The target is a protein annotated as containing an aminodeoxyfutalosine deaminase/imidazolonepropionase-like composite domain. Its site combines strands, loops and part of a helix from the N-terminal region with a loop nearer the C-terminus.

Target sequence: MLTIHAAEEVRRTWDDPEPIKDGAVVVDGAVVRAVGAADAVRQRFPDARVRQWPGVLGPGRVHEGPLPQAPSPRERIHEVLKSGATAVLDQHAGTPELRAAAARNHLVVLPRPHTPAIVELGRADLVAFDDSGACVATVCAGRLVHRRR

Starting antibody Fv: VH: QVQLQQSGPRLVRPSQTLSLTCAISGDSSSSKVIILSWIRQSPSRGLEWLGRTLLKSSGGNDYAVSVKSRITVNPDTSRNQFTLQLNSVTPEDTALYYCARQDTSGSPREYGGFYYWGQGTLVTVSS VL: QSALTQPASVSGSPGQSITISCTGTSSDVGNLLAVNWYQQHPDKAPKVLLYEVSQRPSGVSSRFSGSKSGNTASLTISGLQAEDQADYHCSSNAGDGEIVFGGGTKLTVL

Here is the predicted structure of the unmutated complex.
Amino acid sequence: MLTIHAAEEVRRTWDDPEPIKDGAVVVDGAVVRAVGAADAVRQRFPDARVRQWPGVLGPGRVHEGPLPQAPSPRERIHEVLKSGATAVLDQHAGTPELRAAAARNHLVVLPRPHTPAIVELGRADLVAFDDSGACVATVCAGRLVHRRR
Amino acid sequence: QVQLQQSGPRLVRPSQTLSLTCAISGDSSSSKVIILSWIRQSPSRGLEWLGRTLLKSSGGNDYAVSVKSRITVNPDTSRNQFTLQLNSVTPEDTALYYCARQDTSGSPREYGGFYYWGQGTLVTVSS
Amino acid sequence: QSALTQPASVSGSPGQSITISCTGTSSDVGNLLAVNWYQQHPDKAPKVLLYEVSQRPSGVSSRFSGSKSGNTASLTISGLQAEDQADYHCSSNAGDGEIVFGGGTKLTVL
């Protein structure tokens, strides 16, 4: 199923000097199919379902610090996703229970940080932040795993 | 393990259609999108991506602008294969043709790269 | 003309380090976000060495490393060995879903 994630601004990287105004990211399963202006993307993929987000859409973040405290490994992983991260570091997710919780959500466990990026034909890890900086949506491996109303 | 096996003619006359087939074996995941491409290589142009199809998805095909008017890539999921058809060939289409595959198996490290390649088919276009 | 420029050839002696560059020459590929590197020995298909600029697949020696700065990605081979003699190709995304390859670099081990 094709889903277009659109926002007032799309950044391929968070430090992108030329973000895409009224941009969109097309997701097919776990894959980014296209990134571009929303009008061009809708013309290219007319049968895609559209989800419009407020604010800025960019690549899912890497949570580099210790995981948030919560009563269970599942809840700790959920806090990471709610913050807009789609990856954590190996050194902070060392128990079998945390790895299982991460795997259930397709959250990536990395040996080292990398620079997050939206890449065509890459894994669809996206996050939307509204004007206040709040995470309103997290897409992890193409799945909408967090949505704020 | 994933293997790609190519078949097709090695000699094609100008103005005819070049047709190649790539058979895929060893597919280990039913839930991932599998990206299949044709890539050719010649001394004058180096490696040249021609087009792709996505198996197990609802997306369309993508083609390089340079061949878009002449190319078709056809998936055949029932036979685990895909084909290249390049119409109206000229001697400039003489090249070593590869099929190639990349996976989206949930590892960000594997997307964008062509990890599996066919053995290559040298196609000569001449009278 | 490729939208990615590589030197045509580079050489080095065993044990040395060498670097191969890949430069985006248009706005469509200048960001180099998805640069991949391939090694190709004669009569063989290309083999992935690096993806996403600097990431090594399982089984690729740590002697191969990658980086980027501005519009240029770099492949560095340390501890050069005779079997490193091959052609090296970079690739990146271009607009509208296209993949572009650099012209290739022939590495000669002296």
């Amino acid at each position: 199923m094709l889903t277009i994630h659109a926002a007032e601004e799309v950044r391929r990287t968070w430090d992108d000097p030329e973000p895409i105004k009224d941009g969109a990211v097309v997701v097919d399963g776990a894959v980014v199919r296209a990134v571009g202006a929303a009008d061009a993307v809708r013309q290219r993929f007319p049968d895609a379902r559209v989800r419009q987000w407020p604010g800025v859409l960019g690549p899912g973040r890497v949570h580099e610090g210790p995981l948030p405290q919560a009563p269970s490994p599942r809840e700790r992983i959920h806090e990471v996703l709610k913050s807009g991260a789609t990856a954590v570091l190996d050194q902070h997710a060392g128990t079998p229970e945390l790895r299982a919780a991460a795997a259930r959500n397709h959250l990536v466990v990395l040996p080292r940080p990398h620079t997050p990026a939206i890449v065509e034909l890459g894994r669809a890890d996206l996050v939307a932040f509204d004007d206040s900086g709040a995470c309103v949506a997290t897409v992890c491996a193409g799945r909408l795993v967090h949505r704020r109303r | 393990q994933v293997q790609l096996q190519q078949s097709g003619p090695r000699l094609v006359r100008p103005s005819q259609t070049l047709s190649l087939t790539c058979a895929i074996s060893g597919d280990s995941s039913s839930s991932k999108v599998i990206i299949l491409s044709w890539i050719r290589q010649s001394p004058s142009r180096g490696l040249e991506w021609l087009g792709r199809t996505l198996l197990k998805s609802s997306g369309g095909n993508d083609y390089a602008v340079s061949v878009k008017s002449r190319i078709t890539v056809n998936p055949d999921t029932s036979r685990n294969q895909f084909t290249l058809q390049l119409n109206s060939v000229t001697p400039e289409d003489t090249a070593l043709y590869y099929c190639a595959r990349q996976d989206t198996s949930g590892s960000p490290r594997e997307y964008g790269g062509f990890y599996y390649w066919g053995q290559g088919t040298l196609v000569t276009v001449s009278s | 003309q490729s939208a990615l420029t590589q030197p045509a050839s580079v050489s080095g002696s065993p044990g040395q380090s060498i670097t191969i560059s890949c430069t985006g020459t248009s706005s469509d590929v200048g960001n180099l976000l998805a640069v991949n590197w391939y090694q190709q020995h004669p009569d063989k298909a290309p083999k992935v060495l690096l993806y996403e600029v600097s990431q090594r697949p399982s089984g690729v020696s740590s002697r191969f490393s990658g980086s980027k700065s501005g519009n240029t990605a770099s492949l560095t081979i340390s501890g050069l060995q005779a079997e490193d003699q091959a052609d090296y190709h970079c690739s990146s995304n271009a607009g509208d879903g296209e993949i572009v390859f650099g012209g290739g670099t022939k590495l000669t081990v002296l």

All structures and binding effects are computational predictions, with no experimental measurements behind them. Numbering is sequential along each chain rather than by an antibody scheme. Binder residues are marked heavy or light, and each variant is made from the best design so far, the incumbent.

The binder is first altered by heavy Ile35Val/Arg109Glu, and its predicted grip on the target is tightened. Heavy residue 35, in CDR-H1, loses a methyl group but still rests against target Leu121. Heavy residue 109, in CDR-H3, makes no lasting contact with either charge, and heavy Tyr111 leaves target Arg123. These contacts do not explain the gain. Both swaps are carried forward.

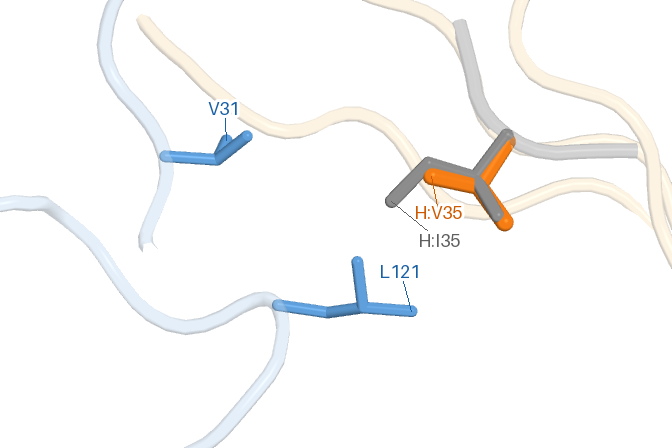
Heavy Ile35Val beside target Val31 and Leu121, with the old side chain gray, the new one orange and target residues blue. Throughout, dashed lines are the polar contacts of just the one model drawn; the discussion ignores those that don't recur across predictions.

As a result of heavy Val33Ile, predicted affinity increases. In the incumbent, this CDR-H1 valine only grazes target Asp28 and Val31, whereas isoleucine packs against both. The extra methyl group probably fills a small gap, and the swap is kept.

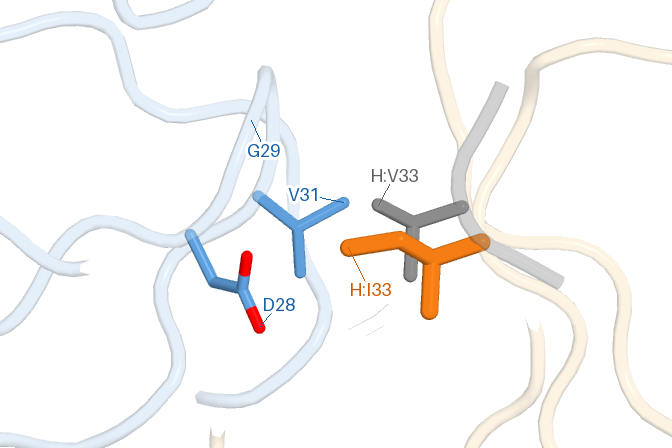
Heavy Val33Ile with target Asp28, Gly29 and Val31.

It seems that light Asn31Gln, when placed in the incumbent, is inconsequential for modelled binding. The CDR-L1 asparagine brushes target Arg12, while the longer glutamine hydrogen-bonds to target Asp16. That bond may only repay the cost of desolvating and ordering a flexible amide. The incumbent stands.

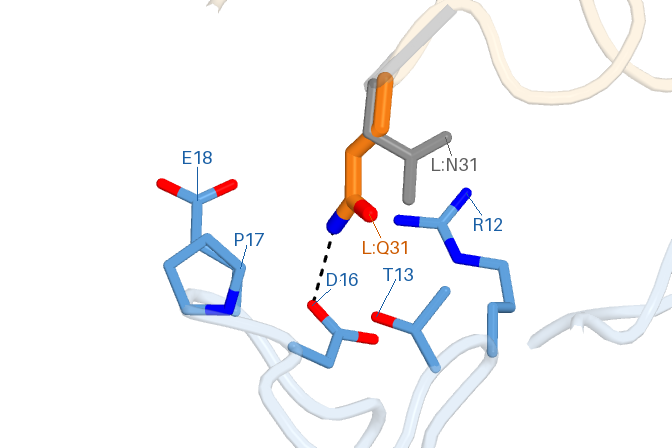
Light Asn31Gln near target Arg12, Thr13 and Asp16.

In the heavy Glu110Asn/light Gln55Glu variant, predicted recognition of the target is about equal to that of the incumbent. Neither position, in CDR-H3 and CDR-L2 respectively, engages the target steadily before or after, which may be why the charge changes matter little. Neither swap is adopted.

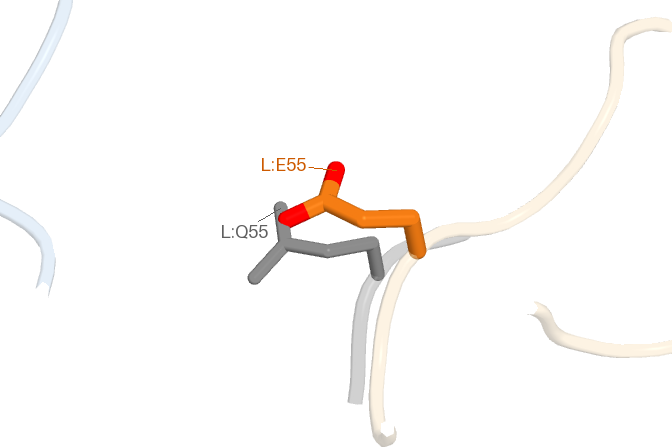
Light Gln55Glu, with no target residue close enough to draw.

The binder is next altered by heavy Leu54Phe/Ser105Asp, which tightens its computed grip. Heavy residue 54, in CDR-H2, lies against target Arg33 in both forms, but an aromatic face may suit the guanidinium group better. In CDR-H3, heavy residue 105 moves its glancing contact from target Gly122 and Arg123 to Ala30 and Val31. Its neighbours gain hydrogen bonds to the target backbone, heavy Thr104 at Leu121 and heavy Gly106 at Arg123, although heavy Val35 and Pro108 lose their packing. Neither swap can be credited alone, and both enter the incumbent.

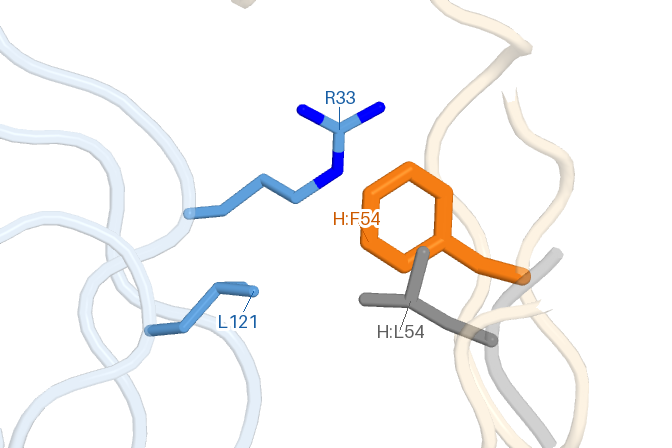
Heavy Leu54Phe with target Arg33 and Leu121.

As a result of heavy Phe54Thr/Asp105Trp, predicted affinity decreases sharply. The complex cannot be modelled reliably, so the new contacts are unknown. Removing the ring from target Arg33, crowding CDR-H3 with an indole, or both could be responsible. The variant is discarded.

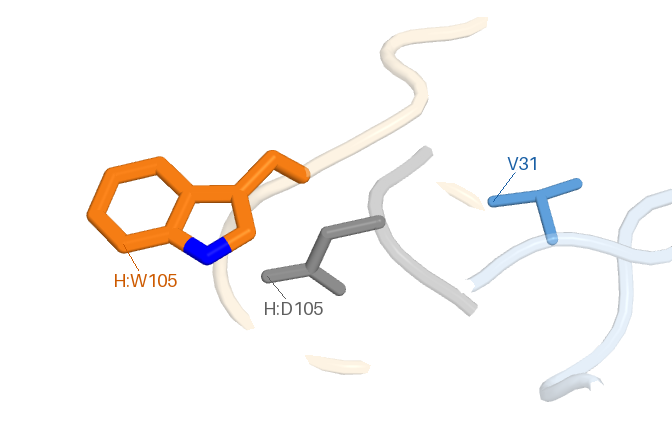
Heavy Asp105Trp near target Val31, with the variant laid onto the earlier design's pose.

Placed in the incumbent, heavy Gly106Tyr/light Asn93Leu appears strongly unfavorable to modelled binding. The glycine's main-chain hydrogen bond with target Arg123 gives way to tyrosine packing against target Val108 and His114. In CDR-L3, leucine presses on target Glu120, which asparagine only skimmed. The pose shifts, and light Leu33 loses target Ala117. The new packing apparently fails to make up for the disturbed fit, and neither swap is kept.

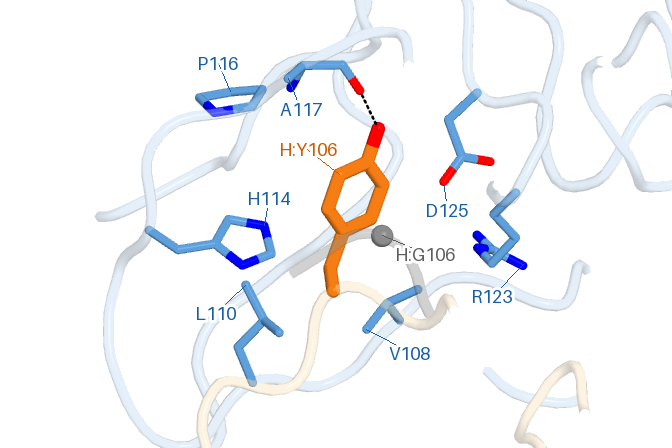
Heavy Gly106Tyr among target Val108, His114 and Arg123, with the old binder laid onto the new pose.

In the heavy Asp105Ala/Tyr111Phe variant, computed recognition roughly matches the incumbent's. The alanine bonds through its backbone to target Leu121 and nestles against Gly122 and Arg123. The phenylalanine reaches target Val119, Leu121 and Gly122, whereas tyrosine had no stable contact. However, heavy Thr104 and Gly106 lose their hydrogen bonds, so gains and losses plausibly cancel. The incumbent is retained.

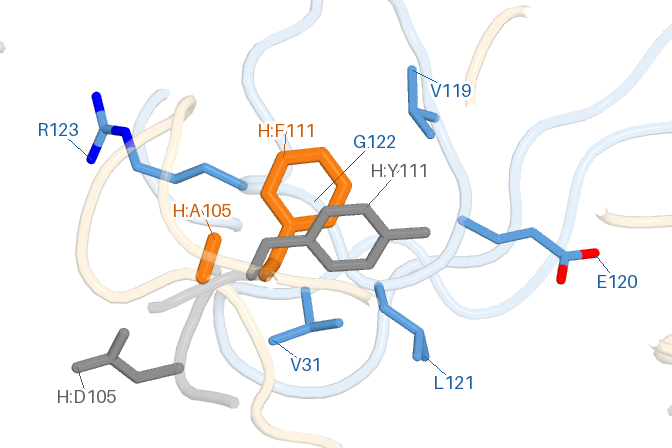
Heavy Asp105Ala/Tyr111Phe with target Val31 and the stretch from Val119 to Arg123.

Altering the binder by heavy Gly113Gln/light Ile99Thr greatly loosens its predicted grip. Neither position, in CDR-H3 and CDR-L3, has a steady target contact in either form. Yet the pose shifts, the salt bridge from heavy Arg52 to target Glu120 breaks, and heavy Thr104 loses its hydrogen bond. An indirect effect on loop shape is possible, and the swaps are dropped.

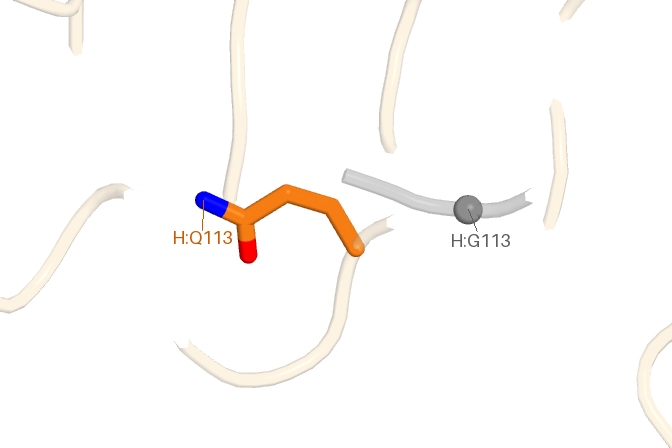
Heavy Gly113Gln, with no target residue within drawing distance.

With heavy Ser57Ile/Gln102Tyr, expected affinity falls steeply. The CDR-H2 serine hydrogen-bonds to target Asp28, whereas isoleucine sets a nonpolar group against that acidic residue and heavy Ser58 takes over the bond. In CDR-H3, tyrosine meets target Leu121 more fully than glutamine did, but heavy Thr104 loses its bond there, and heavy Ile33 leaves target Asp28. The added bulk may displace better contacts. The variant is set aside.

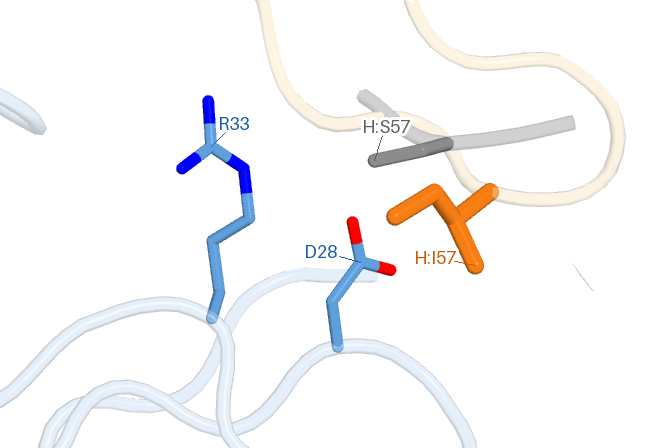
Heavy Ser57Ile with target Asp28 and Arg33.

It seems that heavy Ile33Val/Asp105Ser, which restores two starting residues, is unfavorable to predicted binding. Valine keeps contact with target Asp28 but loses Val31. Serine forms main-chain bonds with target Leu121 and Arg123, replacing those from heavy Thr104 and Gly106. The decline agrees with the earlier benefit of isoleucine, although the serine may contribute. The incumbent is unchanged.

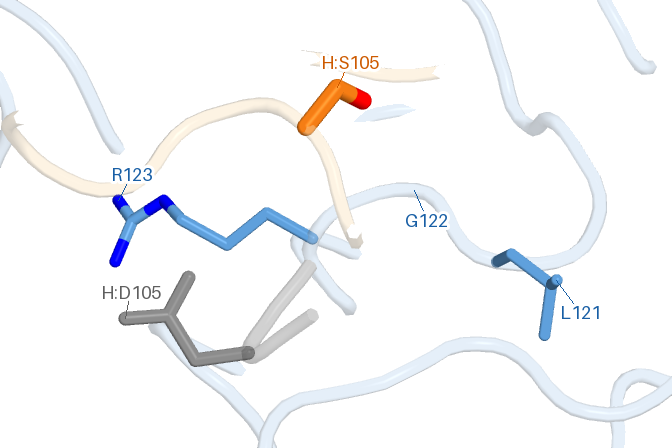
Heavy Asp105Ser beside target Leu121, Gly122 and Arg123, with the old binder laid onto the new pose.

In the heavy Gly106Leu/light Ala34Tyr variant, modelled recognition is far poorer than in the incumbent. Leucine gives up the glycine's bond to target Arg123 and scarcely reaches Leu121. In CDR-L1, alanine's faint contact with target Val119 becomes tyrosine packing against Glu120, while neighbouring light Leu33 loses target Thr13 and Ala117. Either position may lack room for a large side chain, and neither swap is retained.

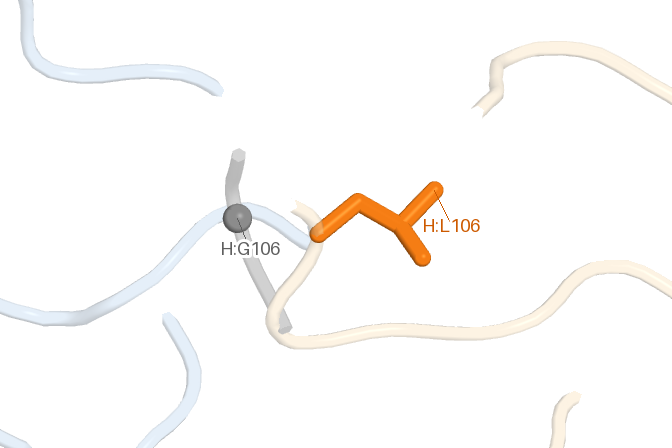
Heavy Gly106Leu, with the old binder laid onto the new pose and no target residue near enough to draw.

When the binder is altered by heavy Phe54Leu/Thr104Gly, its computed grip is much loosened. Leucine still lies against target Arg33, but glycine lacks the threonine's bond to the target Leu121 backbone, and the bond from heavy Gly106 also disappears. A more flexible CDR-H3 may compound the loss of the ring. The incumbent stays.

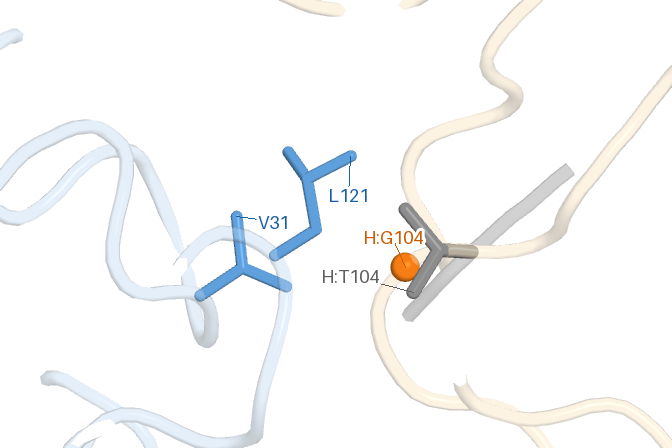
Heavy Thr104Gly with target Val31 and Leu121.

As a result of heavy Phe54Asp/light Asn31Glu, predicted affinity drops sharply. The swaps put acids at positions that faced target Arg33 and Arg12, respectively, but no dependable pose emerges to show any salt bridge. Charge complementarity may be a poor substitute for aromatic packing, though the two swaps cannot be separated. Both are discarded.

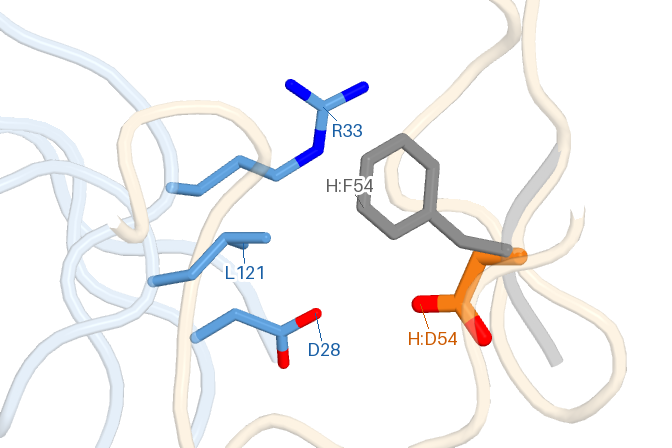
Heavy Phe54Asp near target Asp28, Arg33 and Leu121, with the variant laid onto the earlier design's pose.

The best design overall carries heavy Val33Ile/Ile35Val/Leu54Phe/Ser105Asp/Arg109Glu with an unchanged light chain, and is predicted to bind far better than the start.

Final sequence: VH: QVQLQQSGPRLVRPSQTLSLTCAISGDSSSSKIIVLSWIRQSPSRGLEWLGRTFLKSSGGNDYAVSVKSRITVNPDTSRNQFTLQLNSVTPEDTALYYCARQDTDGSPEEYGGFYYWGQGTLVTVSS VL: QSALTQPASVSGSPGQSITISCTGTSSDVGNLLAVNWYQQHPDKAPKVLLYEVSQRPSGVSSRFSGSKSGNTASLTISGLQAEDQADYHCSSNAGDGEIVFGGGTKLTVL

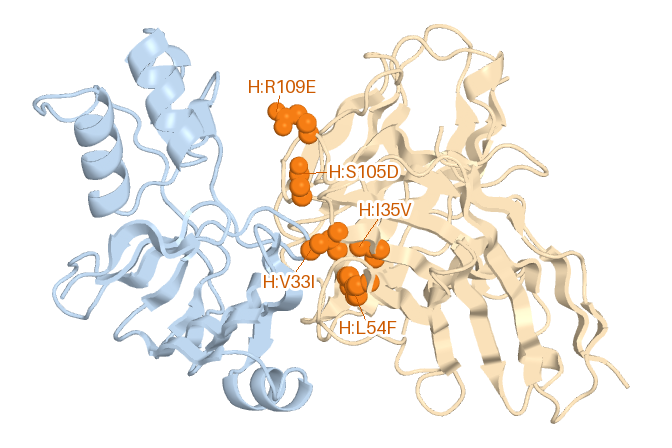
The final complex, with the target pale blue, the binder pale orange and side chains that differ from the start as orange spheres.

Against this target, the predictions favor isoleucine at heavy 33 to cover target Asp28 and Val31, the only gain traced to a single swap. Paired swaps suggest an aromatic ring at heavy 54 against target Arg33, a small hydrogen-bond donor at heavy 57 for target Asp28, and a CDR-H3 that bonds to the target backbone at Leu121 and Arg123, here through heavy Thr104 and Gly106. Heavy 105 accommodates several small residues. Salt bridges from heavy Asp62 to target Arg33 and Arg44 and from heavy Arg52 to target Glu120 also support the modelled interface, as does light Leu33 against target Arg12, Thr13 and Ala117, though these positions were never varied.

With the same caution about paired swaps, the predictions disfavor small polar residues at heavy 54, bulk at heavy 105 or 106, and glycine at heavy 104. Larger side chains that add packing at the expense of the CDR-H3 hydrogen bonds tend to fare poorly, and even loop positions that do not touch the target cannot be assumed free to change.